# Designing a minibinder for a ribbon-helix-helix protein

Our target was a ribbon-helix-helix domain-containing protein from Alphaproteobacteria. The binding site was a largely helical surface, rich in leucine and aromatic side chains and bordered by loops. The binder had 63 residues and met this surface with two helices.

Target sequence: MTKLVNKVLFINNRRTSMRLCLTEWKLVDEICKNEHIARNDFIELIENSNSSGLGLTYYTRLFVMLYFYNKSPLGRIKTRRHGIGCQSFVSEIITEMSSSHAA

Starting binder: VNEKELHEEFATFIKNLLSIFKTMEELEKGKKSKKKKKKAIKKFNKLTDIALDLLEEILKKEQ

Predicted starting complex, target first:
């Protein structure tokens, strides 16, 4: 079992914290690098899209897994710069998370 | 385990993770069973740990 690492975040004009393992934090940073977004802005985007009623940590962990799954050969959502207009890969993953519970 | 099998196994755990996340969400919105919610959360955490291990292995092989 990997040791959890707590990091303080400032999102939506408030201080919060989140515990992820070191590998998960590295994956978050990889996403931020790929998508050219600061960590606080990334987690804020995740929080603002979270209509599940569940905690931010669960939603963030799911997003991270879906991100890398969809970059893999078996993923359904591929990185797009020329899909329908300017929609980002990140926005499509969030849509997938949100729409799955609407059904 | 070869790279193809790793990707297939990872995809399987992702599908299971999505399924359990939907269950957690439904239990939260229904506010019904505290016991069932705890059980679903335990399953989500276990599936996340396994999926993470598979992803780490995939990323190492892509190096």
């Amino acid at each position: 079992m990997t040791k959890l690492v707590n990091k303080v975040l400032f999102i939506n004009n408030r201080r919060t914290s989140m515990r992820l393992c070191l590998t998960e934090w590295k994956l978050v940073d990889e996403i931020c690098k790929n998508e050219h977004i600061a960590r606080n802005d990334f987690i804020e985007l995740i929080e603002n899209s979270n209509s599940s009623g569940l905690g931010l940590t669960y939603y963030t962990r799911l997003f991270v897994m879906l991100y890398f799954y969809n970059k893999s050969p078996l993923g359904r959502i591929k990185t797009r710069r020329h899909g329908i207009g300017c929609q980002s890969f990140v926005s499509e993953i969030i849509t997938e998370m949100s729409s799955s519970h609407a059904a | 385990v070869n790279e193809k099998e790793l990707h297939e196994e990872f995809a399987t755990f992702i599908k299971n993770l999505l399924s359990i996340f939907k269950t957690m969400e439904e239990l939260e919105k229904g506010k019904k069973s505290k016991k069932k919610k705890k059980k679903a959360i335990k399953k989500f955490n276990k599936l996340t740990d396994i999926a993470l291990d598979l992803l780490e292995e995939i990323l190492k092989k892509e190096q």

Every structure and outcome here was computed, with the predicted interface as the basis for judgment, and nothing was measured. Each step mutated the best design so far and was compared with it.

## Step 1: L18V and L52P

Binder L18, in the first helix, lay against target L62 and L66. L52, in the second, met target T23, E24 and M65. With both mutations, predicted affinity decreased. V18 touched target M97 instead of the leucines, P52 traded M65 for C21, and binder E56 lost its hydrogen bond to T23. Proline may have distorted the helix, though the valine could share the blame.

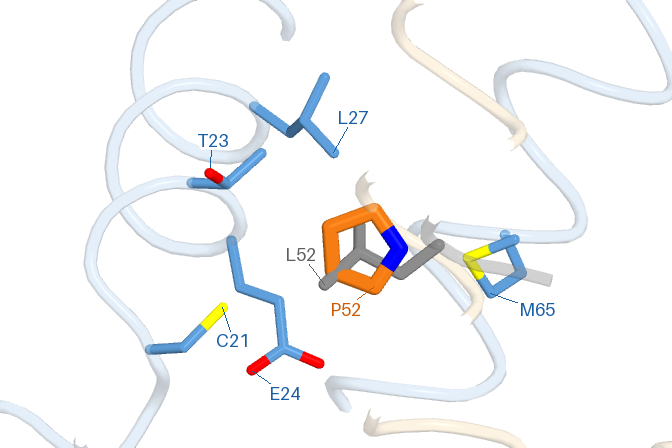
L52P is shown near target C21, T23, E24 and M65, with the old side chain gray, the new one orange and target residues blue. Each close-up shows one of several predicted models, with close polar atoms joined by dashes; a bond that most other predictions lack is treated as absent in the text.

## Step 2: F21H and F44Y

Binder F21 nestled among target S52, L54, Y58, Y59 and L62, while F44 touched Y58 from the second helix. Predicted binding was essentially unchanged, so we kept the starting design. H21 gave up S52 and L54 but hydrogen-bonded to Y58, Y44 stayed on Y58, and binder D49 gained a salt bridge with target R61. Polar gains may have offset lost packing.

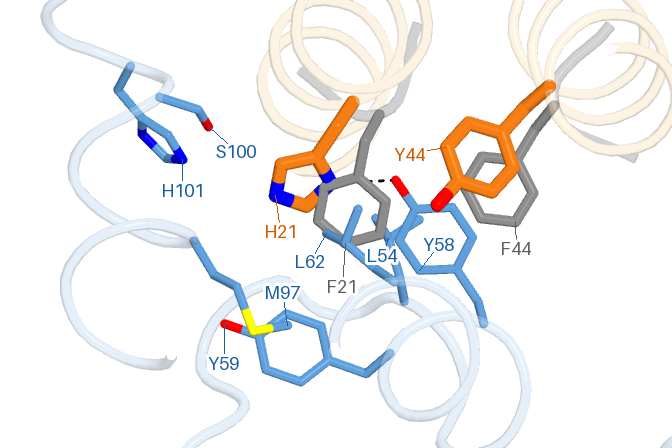
F21H and F44Y are shown with target L54, Y58, Y59 and L62.

## Step 3: K22Q and L55V

Binder K22 rested on target S100, and L55, in the second helix, on L27 and F68. The mutant was predicted to bind much more weakly. Q22 shifted to target H101, while V55 reached only L27. Valine probably filled this hydrophobic patch less well.

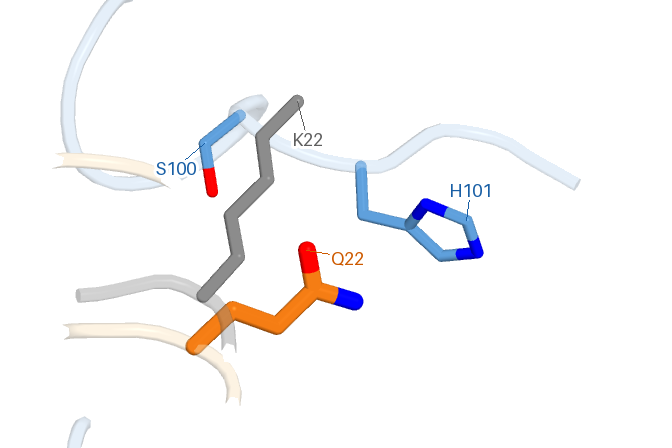
K22Q is shown beside target S100 and H101.

## Step 4: H7F and L55F

Next came binder H7, which touched target P73 in a loop, together with L55 on its L27 and F68 patch. Predicted affinity decreased sharply. F7 moved to target S72 and L74, and F55 kept both partners, but binder E8 lost L74 and L17 lost M65. A bulky ring may have disturbed the fit.

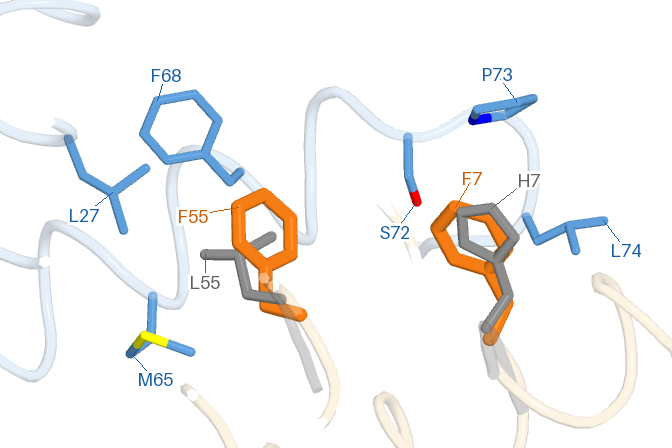
H7F and L55F are shown with target L27, F68, S72, P73 and L74.

## Step 5: I14L and L55R

Binder I14 sat against target M65 and Y69, and L55 against L27 and F68. Predicted binding was greatly reduced. The complex could not be modelled reliably, so new contacts were unknown. A charge on the hydrophobic patch was a plausible cause.

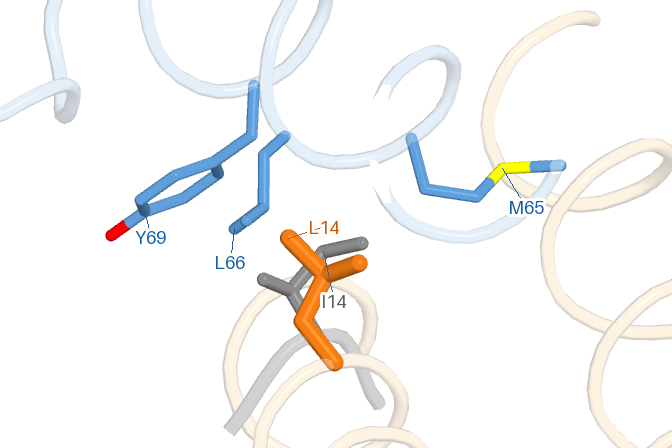
I14L is shown with target M65, L66 and Y69.

## Step 6: L55F and L59F

This step paired binder L55, between target L27 and F68, with L59, which only grazed L27 a turn farther along. The result was predicted to bind far more weakly, and its placement was uncertain. Two neighboring rings may have crowded this end of the interface.

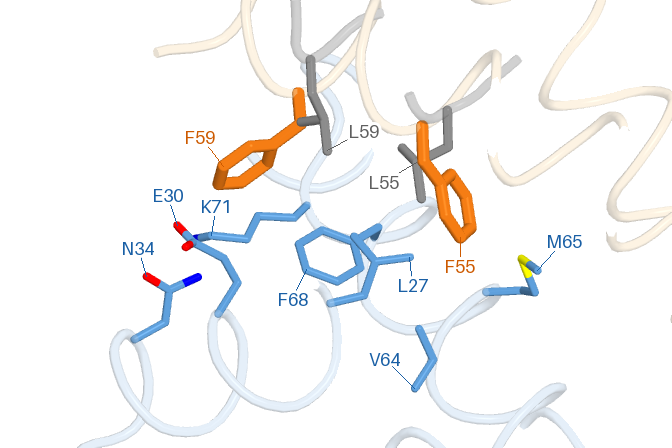
L55F and L59F are shown near target L27, E30, M65 and F68.

## Step 7: K22Y and F44V

Binder K22 contacted target S100, and F44 leaned on Y58. Replacing them brought a large decrease in predicted affinity, with no dependable binding arrangement. Losing the ring at 44 might have removed support for Y58, but the added bulk at 22 could also have mattered.

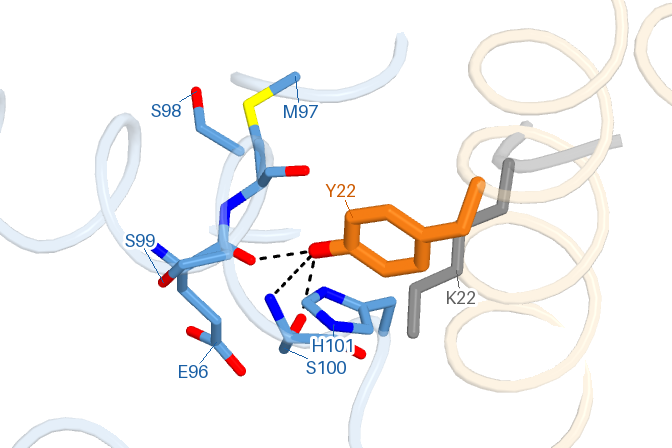
K22Y is shown beside the target stretch from E96 to H101.

## Step 8: A11Y and E28A

In the first helix, A11 faced target Y69, and E28 lay along the loop at G53 and L54. Predicted binding was reduced. Y11 still met Y69, A28 retained only L54, and binder L17 lost M65. Tyrosine may have been too large for its spot, or alanine too short to cover the loop.

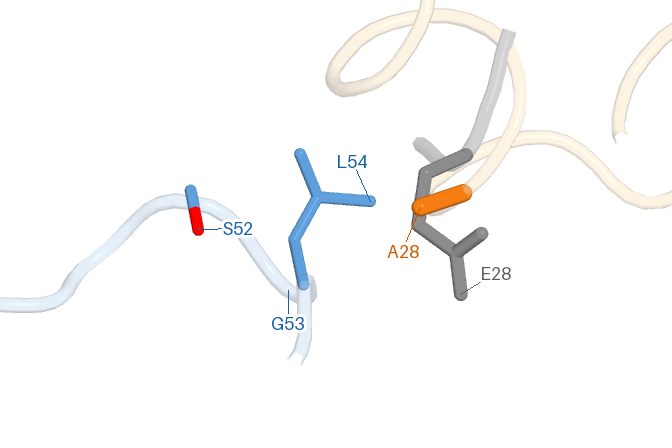
E28A is shown with target S52, G53 and L54.

## Step 9: F10S and L55V

Binder F10 covered target M65 and Y69, while L55 covered L27 and F68. This pair was predicted to bind much more weakly. S10 merely brushed Y69 and L74, and binder H7, E8 and A11 lost their target contacts, suggesting that the ring had steadied this end of the helix. V55 touched both L27 and F68 this time, so a missing F68 contact could not explain both valine results.

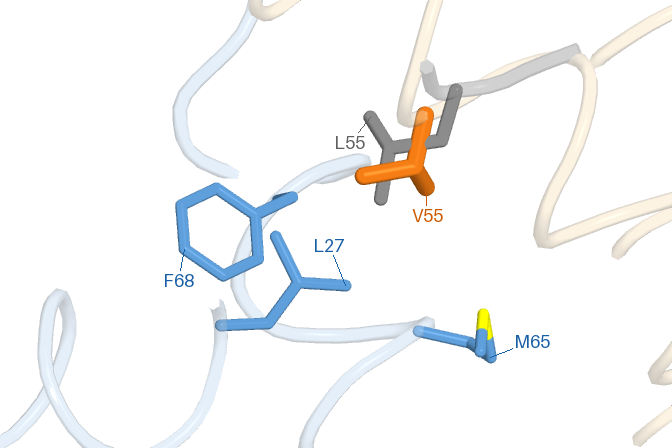
L55V is shown with target L27, M65 and F68.

## Step 10: K22R and M24R

Binder K22 lay by target S100, and M24 against L54 and Y58. Predicted affinity decreased steeply. R22 hydrogen-bonded to the backbone of target E96 and S99, and R24 kept methionine's partners, while binder L17 lost M65. The cost of placing a charge against L54 and Y58 may have outweighed the new bonds.

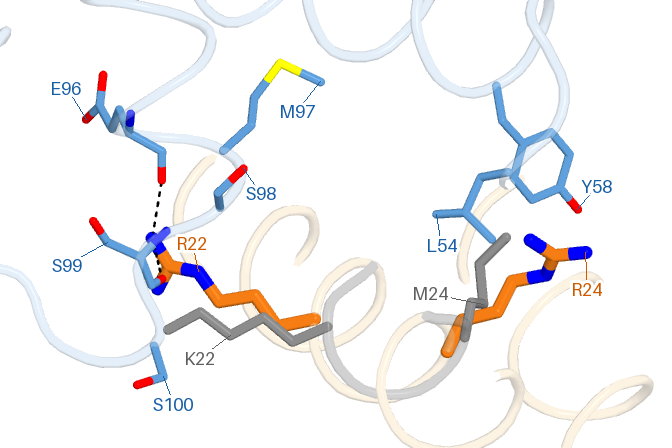
K22R and M24R are shown with target L54, Y58, E96 and S99.

## Step 11: I14L and E25H

Binder I14 touched target M65 and Y69, while E25 touched S52 and hydrogen-bonded to H101. The mutant was predicted to bind more weakly. L14 added target L66, but H25 lacked the hydrogen bond, and binder H7, E8 and L17 each lost a contact. Those losses may have exceeded the packing gained.

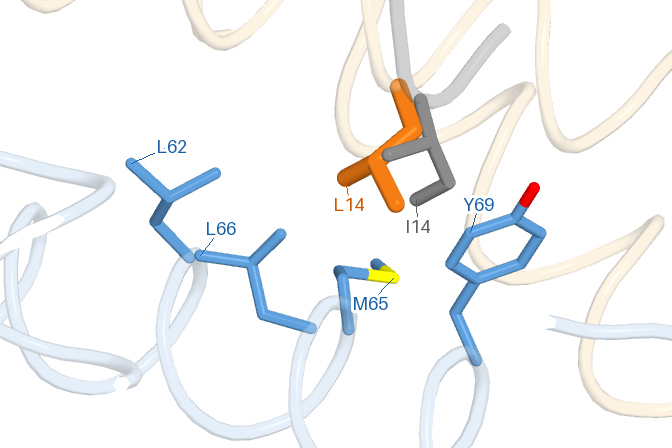
I14L is shown with target L62, M65, L66 and Y69.

## Step 12: I14V and I41T

Binder I14, against target M65 and Y69, was now paired with I41, which met Y58 from the second helix. Predicted affinity increased, and this became the best design so far. V14 added target L66, and T41 stayed on Y58. Binder F10 gained F68, T48 gained R61 and A51 gained M65.

Smaller side chains may have let the helices settle closer. However, most of these contacts had also appeared in step 11, so they did not explain the gain alone, and neither mutation could be credited separately.

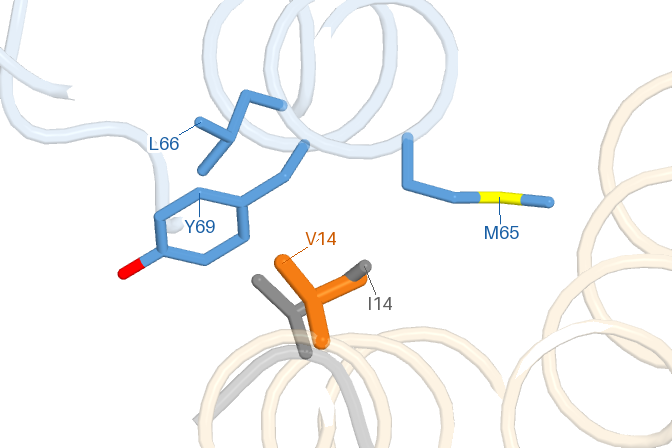
I14V is shown with target M65, L66 and Y69.

## Step 13: L17W and L59R

With V14 and T41 carried forward, binder L17 lay on target L62 and M65, and L59 skimmed L27. Mutating both greatly reduced predicted binding. W17 added target R61 and R59 formed a salt bridge with E30, but binder V14 lost M65 and L66, and F21 lost S52. Tryptophan may have wedged the first helix away.

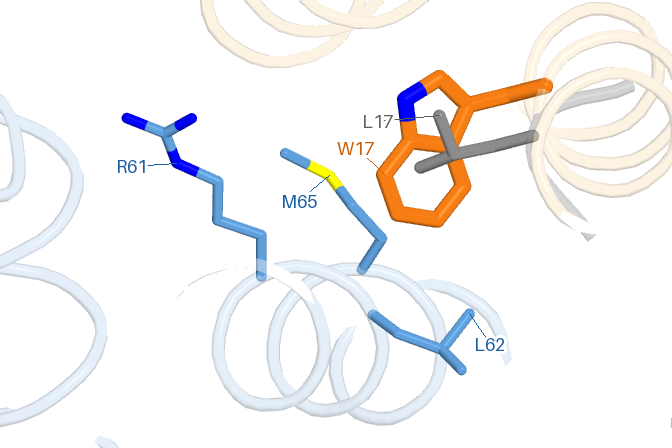
L17W is shown with target R61, L62 and M65.

## Step 14: K22T and E25Q

Binder K22 now only brushed target S100, while E25 still met S52 and hydrogen-bonded to H101. Predicted affinity decreased. T22 hydrogen-bonded to S100 and Q25 added L54, but the H101 bond disappeared, as did binder V14's contact with M65. As in step 11, replacing the glutamate may have sacrificed a useful polar interaction.

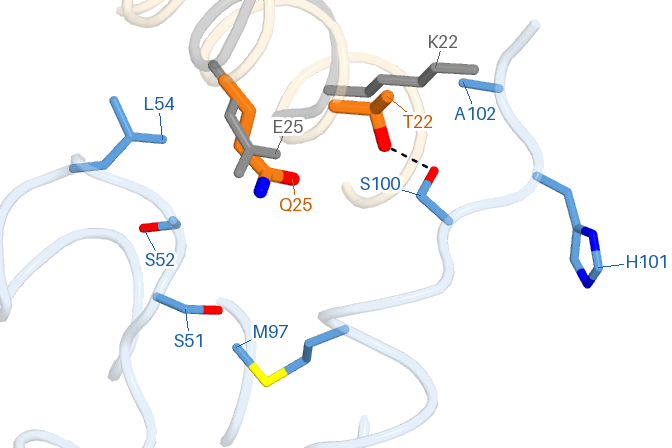
E25Q and K22T are shown with target S52, L54, S100 and H101.

## Step 15: L18H and E28K

At this point binder L18 touched target L62, and E28 lay along G53 and L54. The mutant was predicted to bind more tightly and became the best design so far. H18 kept L62 and added E96, while K28 kept both loop contacts. Histidine may have suited a boundary between hydrophobic and acidic surface, although the charge reversal at 28 could equally have contributed.

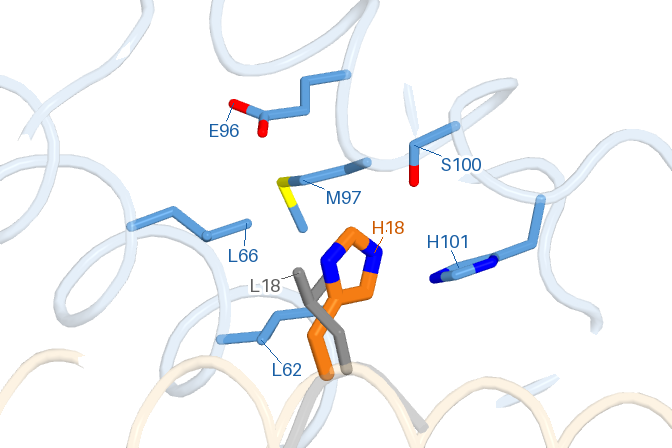
L18H is shown with target L62, L66, E96 and M97.

## Step 16: H7Y and E8R

In the design now carrying H18 and K28, binder H7 hovered at the edge of target S72, P73 and L74, and E8 touched L74. Predicted binding was about the same, and the mutations were not kept. Y7 settled against S72 and P73 while R8 drew back from L74, perhaps an even exchange at the rim.

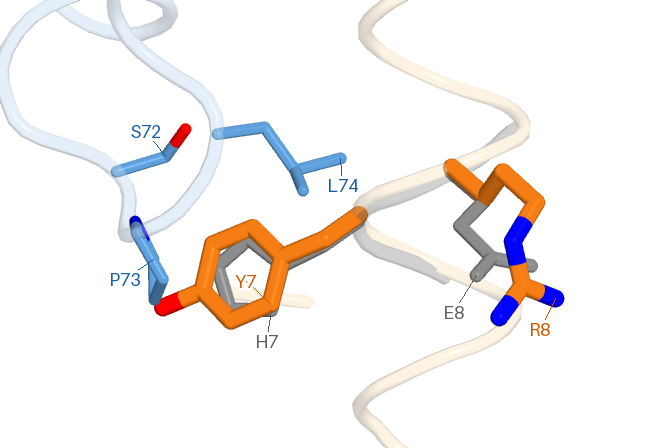
H7Y and E8R are shown with target S72, P73 and L74.

## Step 17: L55E and E56L

Binder L55 rested on target L27 and F68, and E56 hydrogen-bonded to T23. Swapping their side chains greatly decreased predicted affinity and left no trustworthy model of the complex. The swap probably mismatched both sites, offering charge to a hydrophobic patch and a hydrocarbon to a hydroxyl.

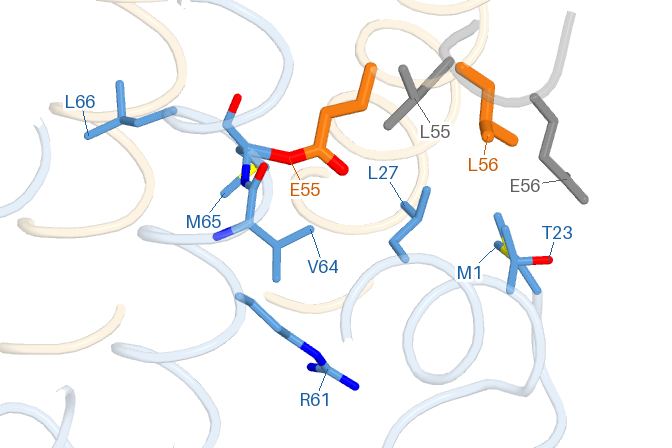
L55E and E56L are shown with target T23, L27 and M65.

## The final design

The best design overall came from step 15 and carried I14V, L18H, E28K and I41T. It was predicted to bind much more tightly than the starting design, with a confidently modelled interface.

Final binder: VNEKELHEEFATFVKNLHSIFKTMEELKKGKKSKKKKKKATKKFNKLTDIALDLLEEILKKEQ

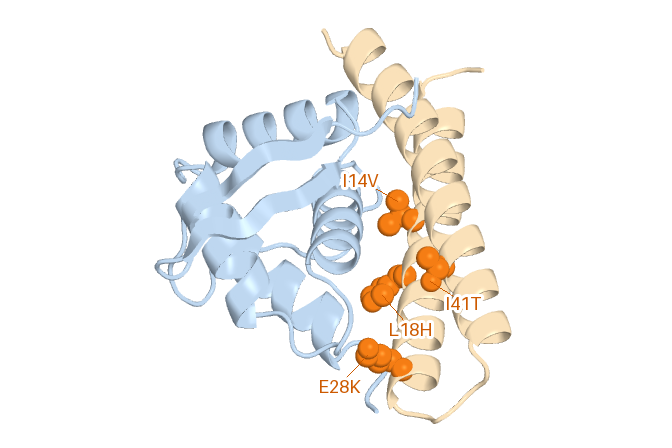
The final complex is shown with the target pale blue, the binder pale orange and side chains that differ from the start as orange spheres.

## What this target wants from a binder

The predictions favored hydrophobic coverage by both helices. Binder F10, V14 and L17 covered the target surface from L62 to Y69, while F21, M24 and F44 surrounded Y58, with a polar ring tolerated at 21 alongside Y44. L52 met target M65, and L55 met L27 and F68. Every design that replaced L55 had far weaker predicted binding, whether the substitute was smaller, aromatic or charged, although each carried a second mutation.

The favored pairs were compact V14 with T41, and polar H18 with long-chained K28. The predictions also favored keeping E56 for its hydrogen bond to target T23, and keeping E25, though its H101 bond was absent from the final model.

With the caution that mutations always came in pairs, the predictions argued against bulk at binder positions 11 and 17, small side chains at 10 and 44, charge at 24 and 55, and proline at 52. New hydrogen bonds or salt bridges did not guarantee tighter predicted binding, so the packing they might disturb deserved equal attention.